# Reading a nanobody interface with a copper chaperone

The target is a copper chaperone from a Chloroflexota bacterium, possibly a single domain of it: MTMTKQTTLKVPAIHCSSCADTIRRTLEPMEGVESVEVDPESRTVDLKFEESEVTERQVRGKLEEIGFFPDE

The starting binder is a 126-residue nanobody (VHH): QVQLVESGGGLVQAGDSLRLSCAASGRTDGIFRMAWFRQAPGKEREFVAAIKWRGGSTYYADSVRGRFTISKDNAKNTVNLRMNSLKSEDTAIYYCAAIGHLIFDDIPEEEDMTYWGQGTQVTVSS

The two are predicted to dock like this:
């Protein structure tokens, strides 16, 4: 049974196209992350991921490591 | 938040040296890069030099390579720009800037900057 989850993270630090590129290149290789869509205008990251392989907490932690702190 | 304060600007003659400093305060553990930009009268602000906060790799605009040196003092959370062999063309307001997130490009663009200082004037008379 697959546990695919989709969530939207608000990330206020997103302000340019290089921000979006950095986030995609950091998150897409993570095992269990199926898709990453970044919208610089709304400052959001839309994630699809397999819960058995990665948690939202791990993704949030990775974003924080690279300087992009999501809202609660 | 990070606050950046430049100092060391002034009036000098062509051929002189000058040292600019940028003091960072606040959440400085979140800095990934520091940079200097400059804006001459009537011109767009342009990149001068940058340094990675971790690792210390440095990058320079072609117009200043070999004459300017960017360096970092970790103990003081400061970045310095030593400017040698100054020319009248170097006359500008010099801005310290910082990036609060990872970027992959070696040369940062103005739009990549998260924080800006107020600027310090450097005037080089012939």
């Amino acid at each position: 049974m697959t546990m695919t989850k989709q969530t939207t993270l608000k990330v206020p630090a997103i302000h340019c196209s290089s921000c979006a590129d950095t986030i995609r290149r950091t998150l897409e290789p993570m095992e269990g992350v199926e898709s990453v869509e970044v919208d610089p205008e709304s400052r959001t990251v839309d994630l699809k991921f397999e819960e058995s392989e990665v948690t939202e907490r791990q993704v949030r932690g990775k974003l924080e490591e690279i300087g992009f702190f999501p809202d609660e | 938040q990070v606050q950046l304060v430049e100092s060391g600007g002034g009036l000098v003659q062509a051929g002189d040296s000058l040292r600019l400093s940028c003091a960072a305060s606040g959440r400085t553990d979140g800095i990934f890069r520091m940079a200097w930009f400059r804006q001459a009268p009537g011109k767009e602000r342009e990149f001068v030099a940058a340094i990675k906060w971790r690792g210390g790799s440095t990058y320079y605009a072609d117009s200043v390579r070999g004459r300017f040196t960017i360096s970092k003092d970790n103990a003081k959370n400061t970045v310095n720009l030593r400017m040698n062999s100054l020319k009248s063309e170097d006359t500008a307001i010099y801005y310290c800037a910082a990036i609060g997130h990872l970027i992959f490009d070696d040369i940062p663009e103005e739009e990549d900057m998260t924080y800006w200082g107020q600027g310090t004037q450097v005037t080089v008379s012939s």

The site combines helical target residues (S18, C19, T22, R25, T26, E65 and I66) with loop residues (A13, H15, C16, S17, G67, F68 and F69). The nanobody approaches it with its CDR1 and CDR3 loops. Residues are numbered sequentially along each chain, rather than by an antibody scheme.

All structures and binding outcomes here are computer predictions, not measurements. Each variant carries one mutation and is compared with its parent, the best design up to that point.

## Variant 1

Problem: What happens when the binder changes from F to S at position 104, in CDR3?

Solution: The mutation is predicted to impair binding severely. In the parent, F104 lies against T22 and R25 on a target helix. With serine there, the model cannot place the nanobody reliably. A small hydroxyl side chain probably cannot replace the broad ring that covers the threonine and arginine. The starting design remains the parent.

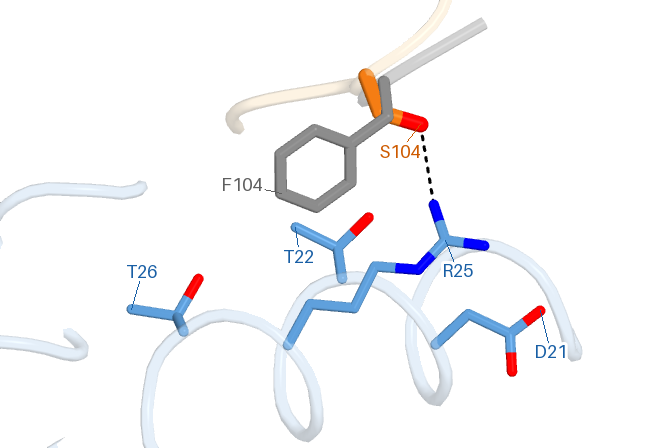
F to S at binder position 104 beside target D21, T22, R25 and T26, with the old side chain gray, the new one orange and target residues blue. Here and below, any dashes link polar atoms that lie close in one sampled model; the discussion ignores those that don't recur across predictions.

## Variant 2

Problem: How does the binder fare with D to W at position 112, also in CDR3?

Solution: Predicted binding is reduced. D112 hydrogen-bonds to target S18 and makes a backbone hydrogen bond with target H15, whereas the tryptophan variant has no dependable docked position. A large indole is likely a poor fit where a short polar group meets a serine. The mutation is dropped.

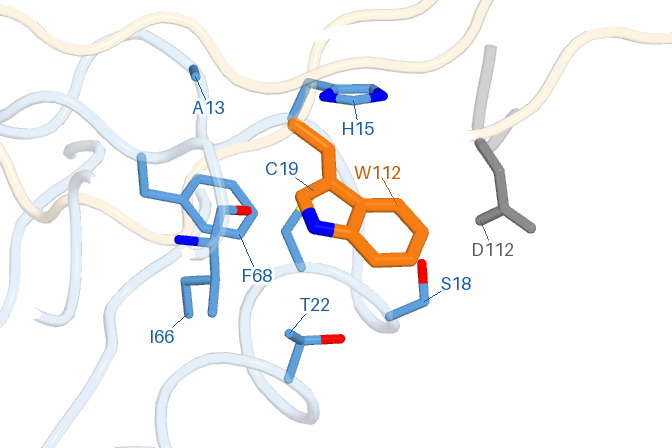
D to W at binder position 112, overlaid on the parent's pose, with target A13, H15, S18, C19, T22, I66 and F68.

## Variant 3

Problem: What follows from E to D at position 111, which shortens an acidic CDR3 side chain?

Solution: This is a predicted gain. Like glutamate, aspartate touches target C16 and has a backbone hydrogen bond with H15, but it also hydrogen-bonds to both the side chain and the backbone of target S17. Elsewhere, binder H101 loses contact with target C19. The charge is the same, so the benefit probably comes from geometry: a carboxylate held one carbon closer to the backbone lines up with S17. D111 is carried forward in the new parent.

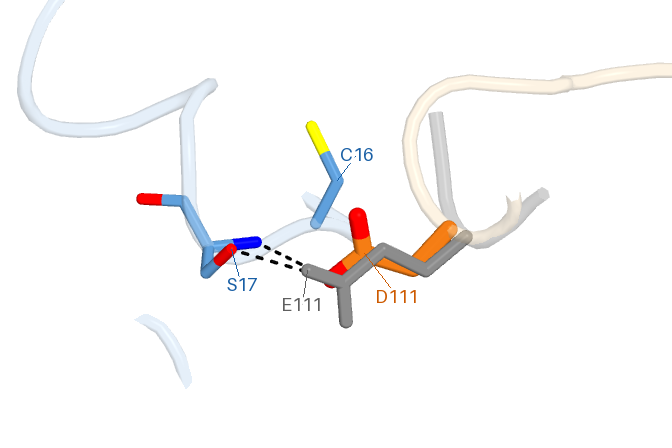
E to D at binder position 111, with target C16 and S17.

## Variant 4

Problem: What does adding a ring hydroxyl do, through F to Y at position 104?

Solution: Predicted binding is essentially unchanged. Tyrosine keeps the contacts with target T22 and R25 and adds a hydrogen bond to T26. Together with the serine result, this suggests that the ring is the useful feature. An added hydrogen bond need not pay, perhaps because both partners give up bonds to water to form it. The parent keeps F104.

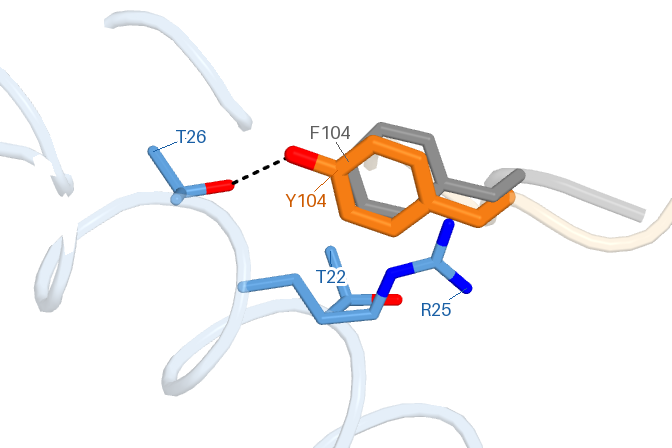
F to Y at binder position 104, with target T22, R25 and T26.

## Variant 5

Problem: How does D to S at position 111 affect the binder?

Solution: The variant is less likely to bind, by the model. Serine only grazes target H15 and C16, and the hydrogen bonds that D111 makes with H15 and S17 disappear. Although polar, serine is shorter and uncharged, and apparently cannot stand in for the carboxylate. D111 stays.

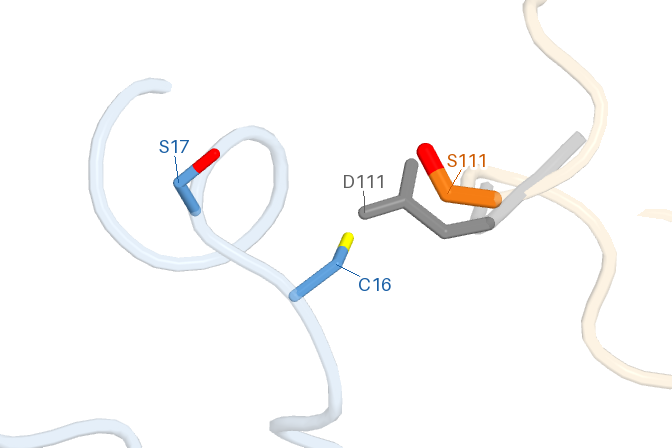
D to S at binder position 111, with target C16 and S17.

## Variant 6

Problem: In CDR1, what is the effect of F to L at position 32?

Solution: A large predicted loss results. F32 rests on target I66 and G67, and with leucine no trustworthy pose emerges. Glycine has no side chain, so it leaves backbone exposed for a flat ring to lie on. Leucine is hydrophobic too, but its branched shape may cover that surface poorly. F32 is retained.

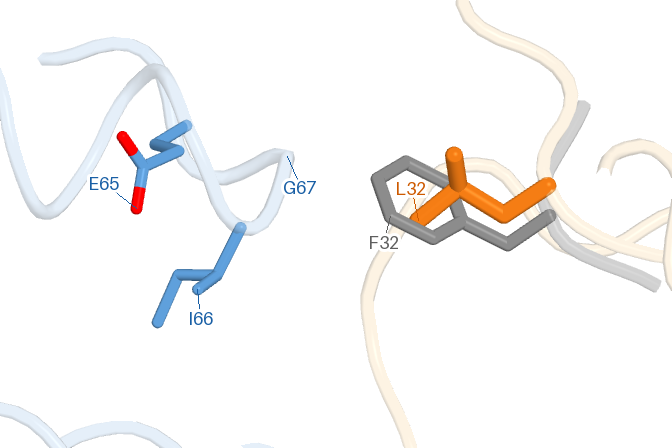
F to L at binder position 32, with target E65, I66 and G67.

## Variant 7

Problem: What comes of G to A at position 100, which adds a methyl group to CDR3?

Solution: Predicted binding falls sharply. G100 makes only marginal contact with target G67, yet the alanine variant cannot be docked with confidence. So faint a contact does not explain the result. Glycine may permit a backbone shape, or a tight fit, that positions the neighbouring binder residues H101 and L102 on the target. The parent is unchanged.

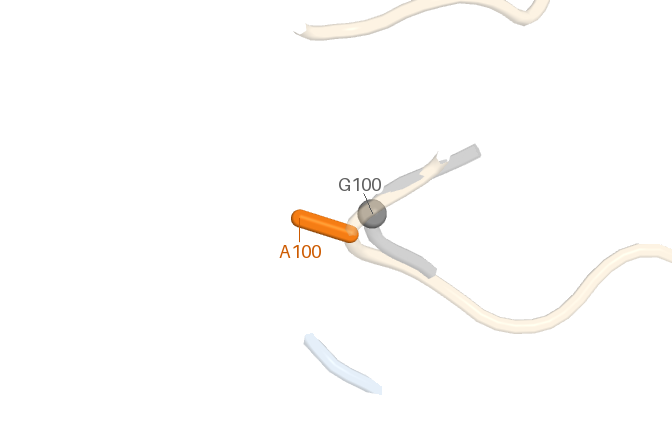
G to A at binder position 100, with no target residue near enough to be drawn.

## Variant 8

Problem: How does the model respond to D to W at position 111?

Solution: The mutation is predicted to impair binding. Tryptophan preserves the backbone hydrogen bond with target H15 and the contact with C16, but loses the bonds to S17. Its extra surface does not seem to compensate for the missing hydrogen-bond acceptors. It is not carried forward.

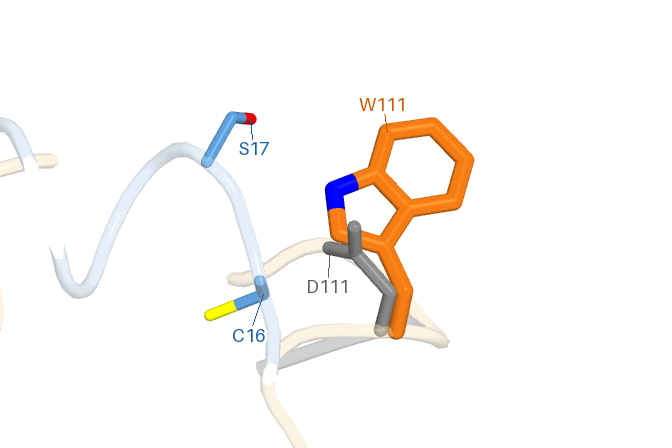
D to W at binder position 111, with target C16 and S17.

## Variant 9

Problem: What happens with G to R at position 30, in CDR1?

Solution: Predicted binding is improved. Glycine has no lasting contact with the target, whereas arginine reaches target F69 and lies against it. A long side chain ending in a flat, positively charged group suits an aromatic ring, so a cation–π interaction is a plausible contributor. R30 joins D111 in the new parent.

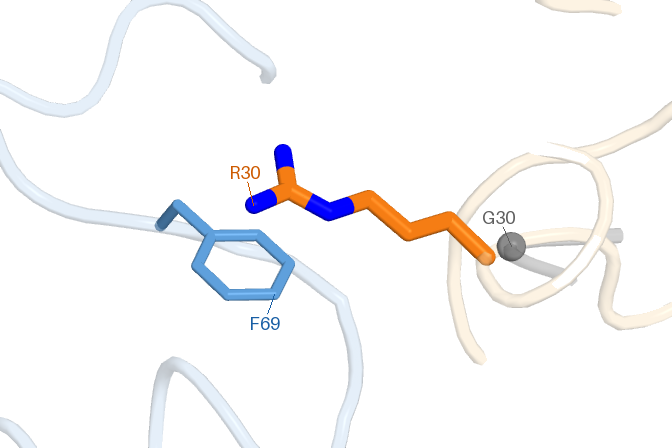
G to R at binder position 30, with target F69.

## Variant 10

Problem: What is the result of D to Q at position 111?

Solution: By the model, this variant is much less likely to bind. Glutamine keeps only the backbone hydrogen bond with target H15, giving up the C16 contact and the bonds to S17. It is longer than aspartate and neutral, and either difference could spoil the fit to this loop. The parent keeps D111.

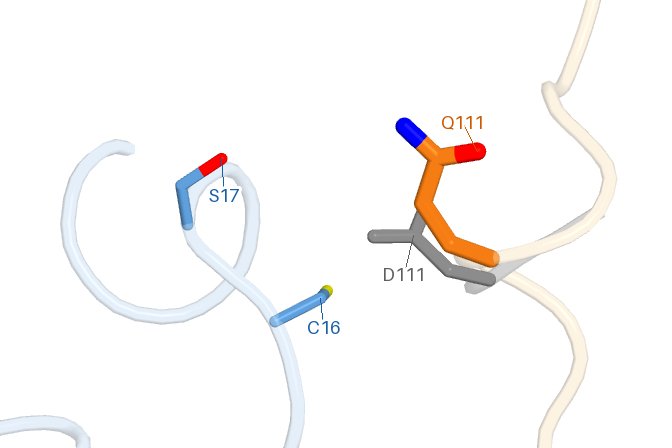
D to Q at binder position 111, with target C16 and S17.

## Variant 11

Problem: With R30 now in the parent, what does D to S at position 111 do?

Solution: This time the predicted loss is large. Serine holds the backbone hydrogen bond with target H15 but loses C16 and S17. Other contacts appear: binder H101 touches target C19, binder L102 gains a backbone hydrogen bond with target T22, and binder D112 gains one with target H15. These do not make up the deficit, which suggests that the grip on S17 matters more than scattered additions. The mutation is again discarded.

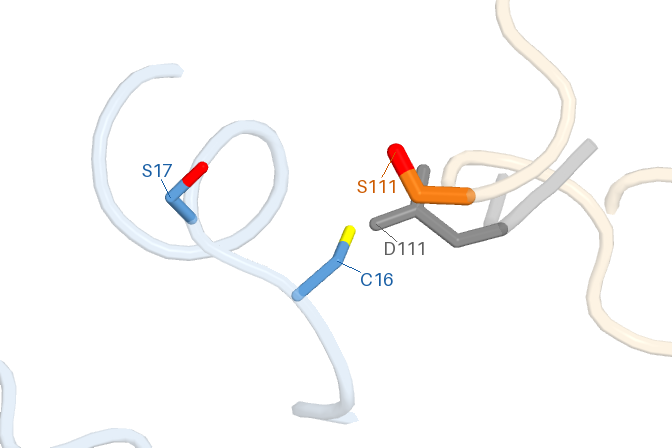
D to S at binder position 111 in the R30 background, with target C16 and S17.

## Variant 12

Problem: How does the binder fare with D to N at position 112?

Solution: The mutation is predicted to improve binding. Both residues hydrogen-bond to target S18, so the contacts alone do not account for the difference. Asparagine keeps aspartate's size while shedding its charge, which may ease repulsion in an acidic stretch of CDR3 or lower the cost of leaving water. Tryptophan is also neutral but lacks this compact shape. N112 is carried forward with R30 and D111.

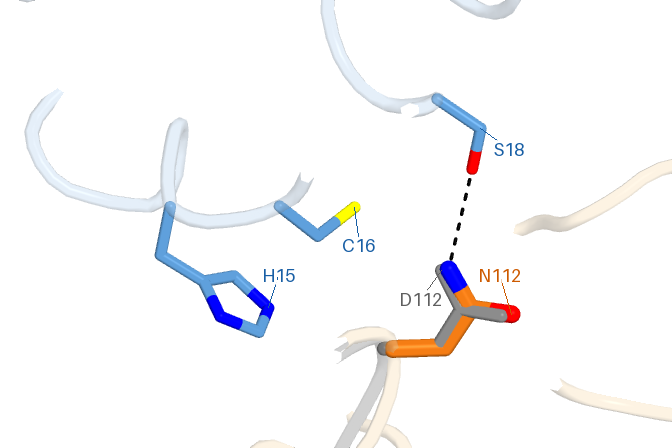
D to N at binder position 112, with target H15, C16 and S18.

## Variant 13

Problem: What follows from F to N at position 32?

Solution: Predicted binding is greatly reduced. Asparagine makes no persistent target contact, abandoning I66 and G67. The effect spreads to CDR3, where H101 still touches target H15 but no longer hydrogen-bonds to it, and D111 loses target C16. Taken with the leucine result, this suggests that the aromatic ring helps seat the whole interface. F32 stays.

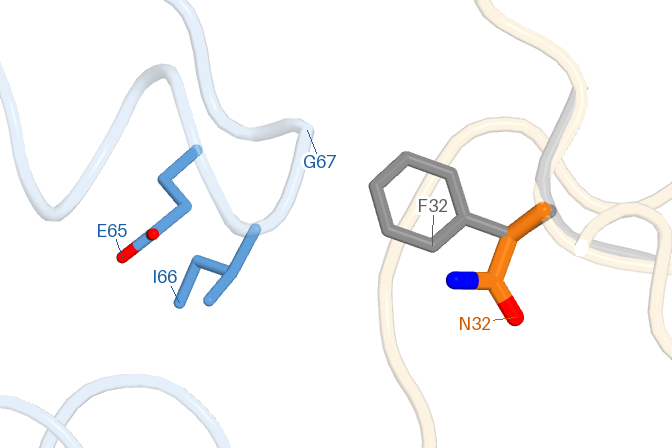
F to N at binder position 32, with target E65, I66 and G67.

## Variant 14

Problem: What is the effect of R to W at position 30?

Solution: The model predicts a large loss. Arginine lies against target F69, while tryptophan forms no stable contact with the target. Two aromatic rings can stack only if their positions allow it, and the rigid indole probably lacks arginine's flexible reach, as well as its charge. R30 is retained.

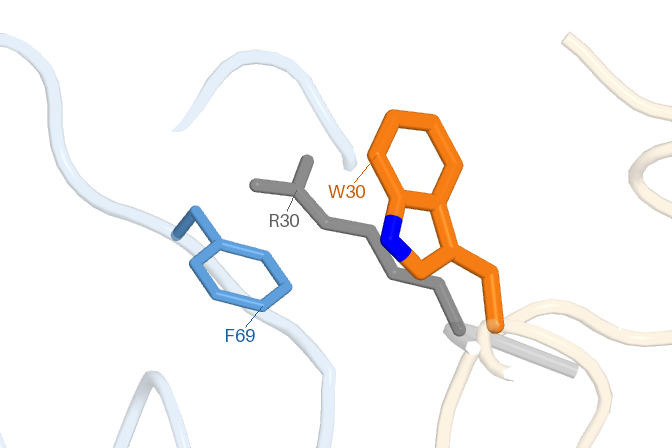
R to W at binder position 30, with target F69.

## Variant 15

Problem: What comes of I to T at position 103, in CDR3?

Solution: The variant is far less likely to bind, by the model. Isoleucine and threonine both just brush target T22, so the contacts leave the outcome unexplained. Sitting between binder L102 and F104, the larger, more hydrophobic isoleucine may support the loop shape that presents them to the target. The parent keeps I103.

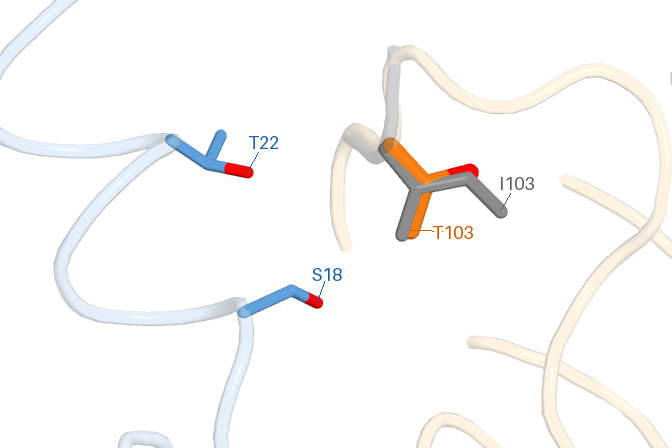
I to T at binder position 103, with target S18 and T22.

## Variant 16

Problem: How does D to Y at position 111 affect the binder?

Solution: It is predicted to impair binding strongly. Tyrosine touches target C16 and makes a backbone hydrogen bond with H15, but the bonds to S17 are gone. Binder H101 also trades its hydrogen bond with target H15 for simple contact. As with tryptophan, a ring appears to be no substitute for a short carboxylate here. D111 stays.

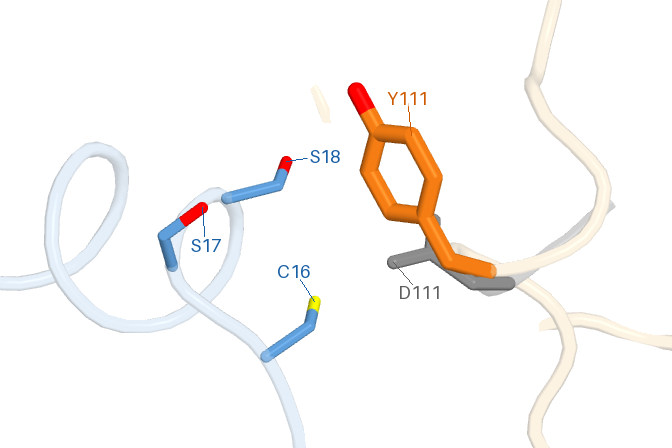
D to Y at binder position 111, with target C16, S17 and S18.

## The resulting design

The best design overall is variant 12: QVQLVESGGGLVQAGDSLRLSCAASGRTDRIFRMAWFRQAPGKEREFVAAIKWRGGSTYYADSVRGRFTISKDNAKNTVNLRMNSLKSEDTAIYYCAAIGHLIFDDIPEEDNMTYWGQGTQVTVSS

It carries G to R at position 30, E to D at position 111 and D to N at position 112. Its predicted binding is much better than that of the starting design, and the model is confident in its interface.

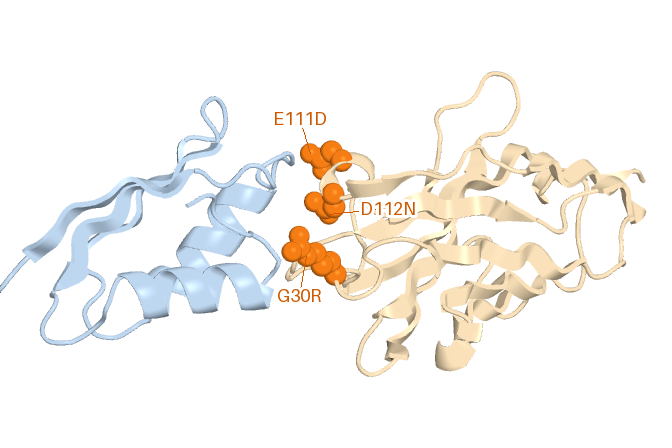
The final complex, with the target pale blue, the binder pale orange and side chains that differ from the start as orange spheres.

## What the target wants from a binder

The predictions favor aromatic rings at two binder positions: phenylalanine at 32 over target I66 and G67, and phenylalanine or tyrosine at 104 over target T22 and R25. Arginine at 30 extends the interface to target F69. Binder H101 bonds to target H15 and touches G67 and F68, while binder L102 contacts target T22 and I66 and pairs its backbone with that of I66. Neither is mutated here, so their preferences are untested.

Around target C16, S17 and S18, short polar side chains are favored. Aspartate at 111 is the only residue tried there that hydrogen-bonds to S17, and neutral asparagine is preferred at 112, facing S18.

The predictions argue against bulky rings at 111 and 112, serine or glutamine at 111, tryptophan at 30, and removing the ring at 32 or 104. They also favor leaving G100 and I103 alone: both make little target contact, yet a modest change to either brings a large predicted loss.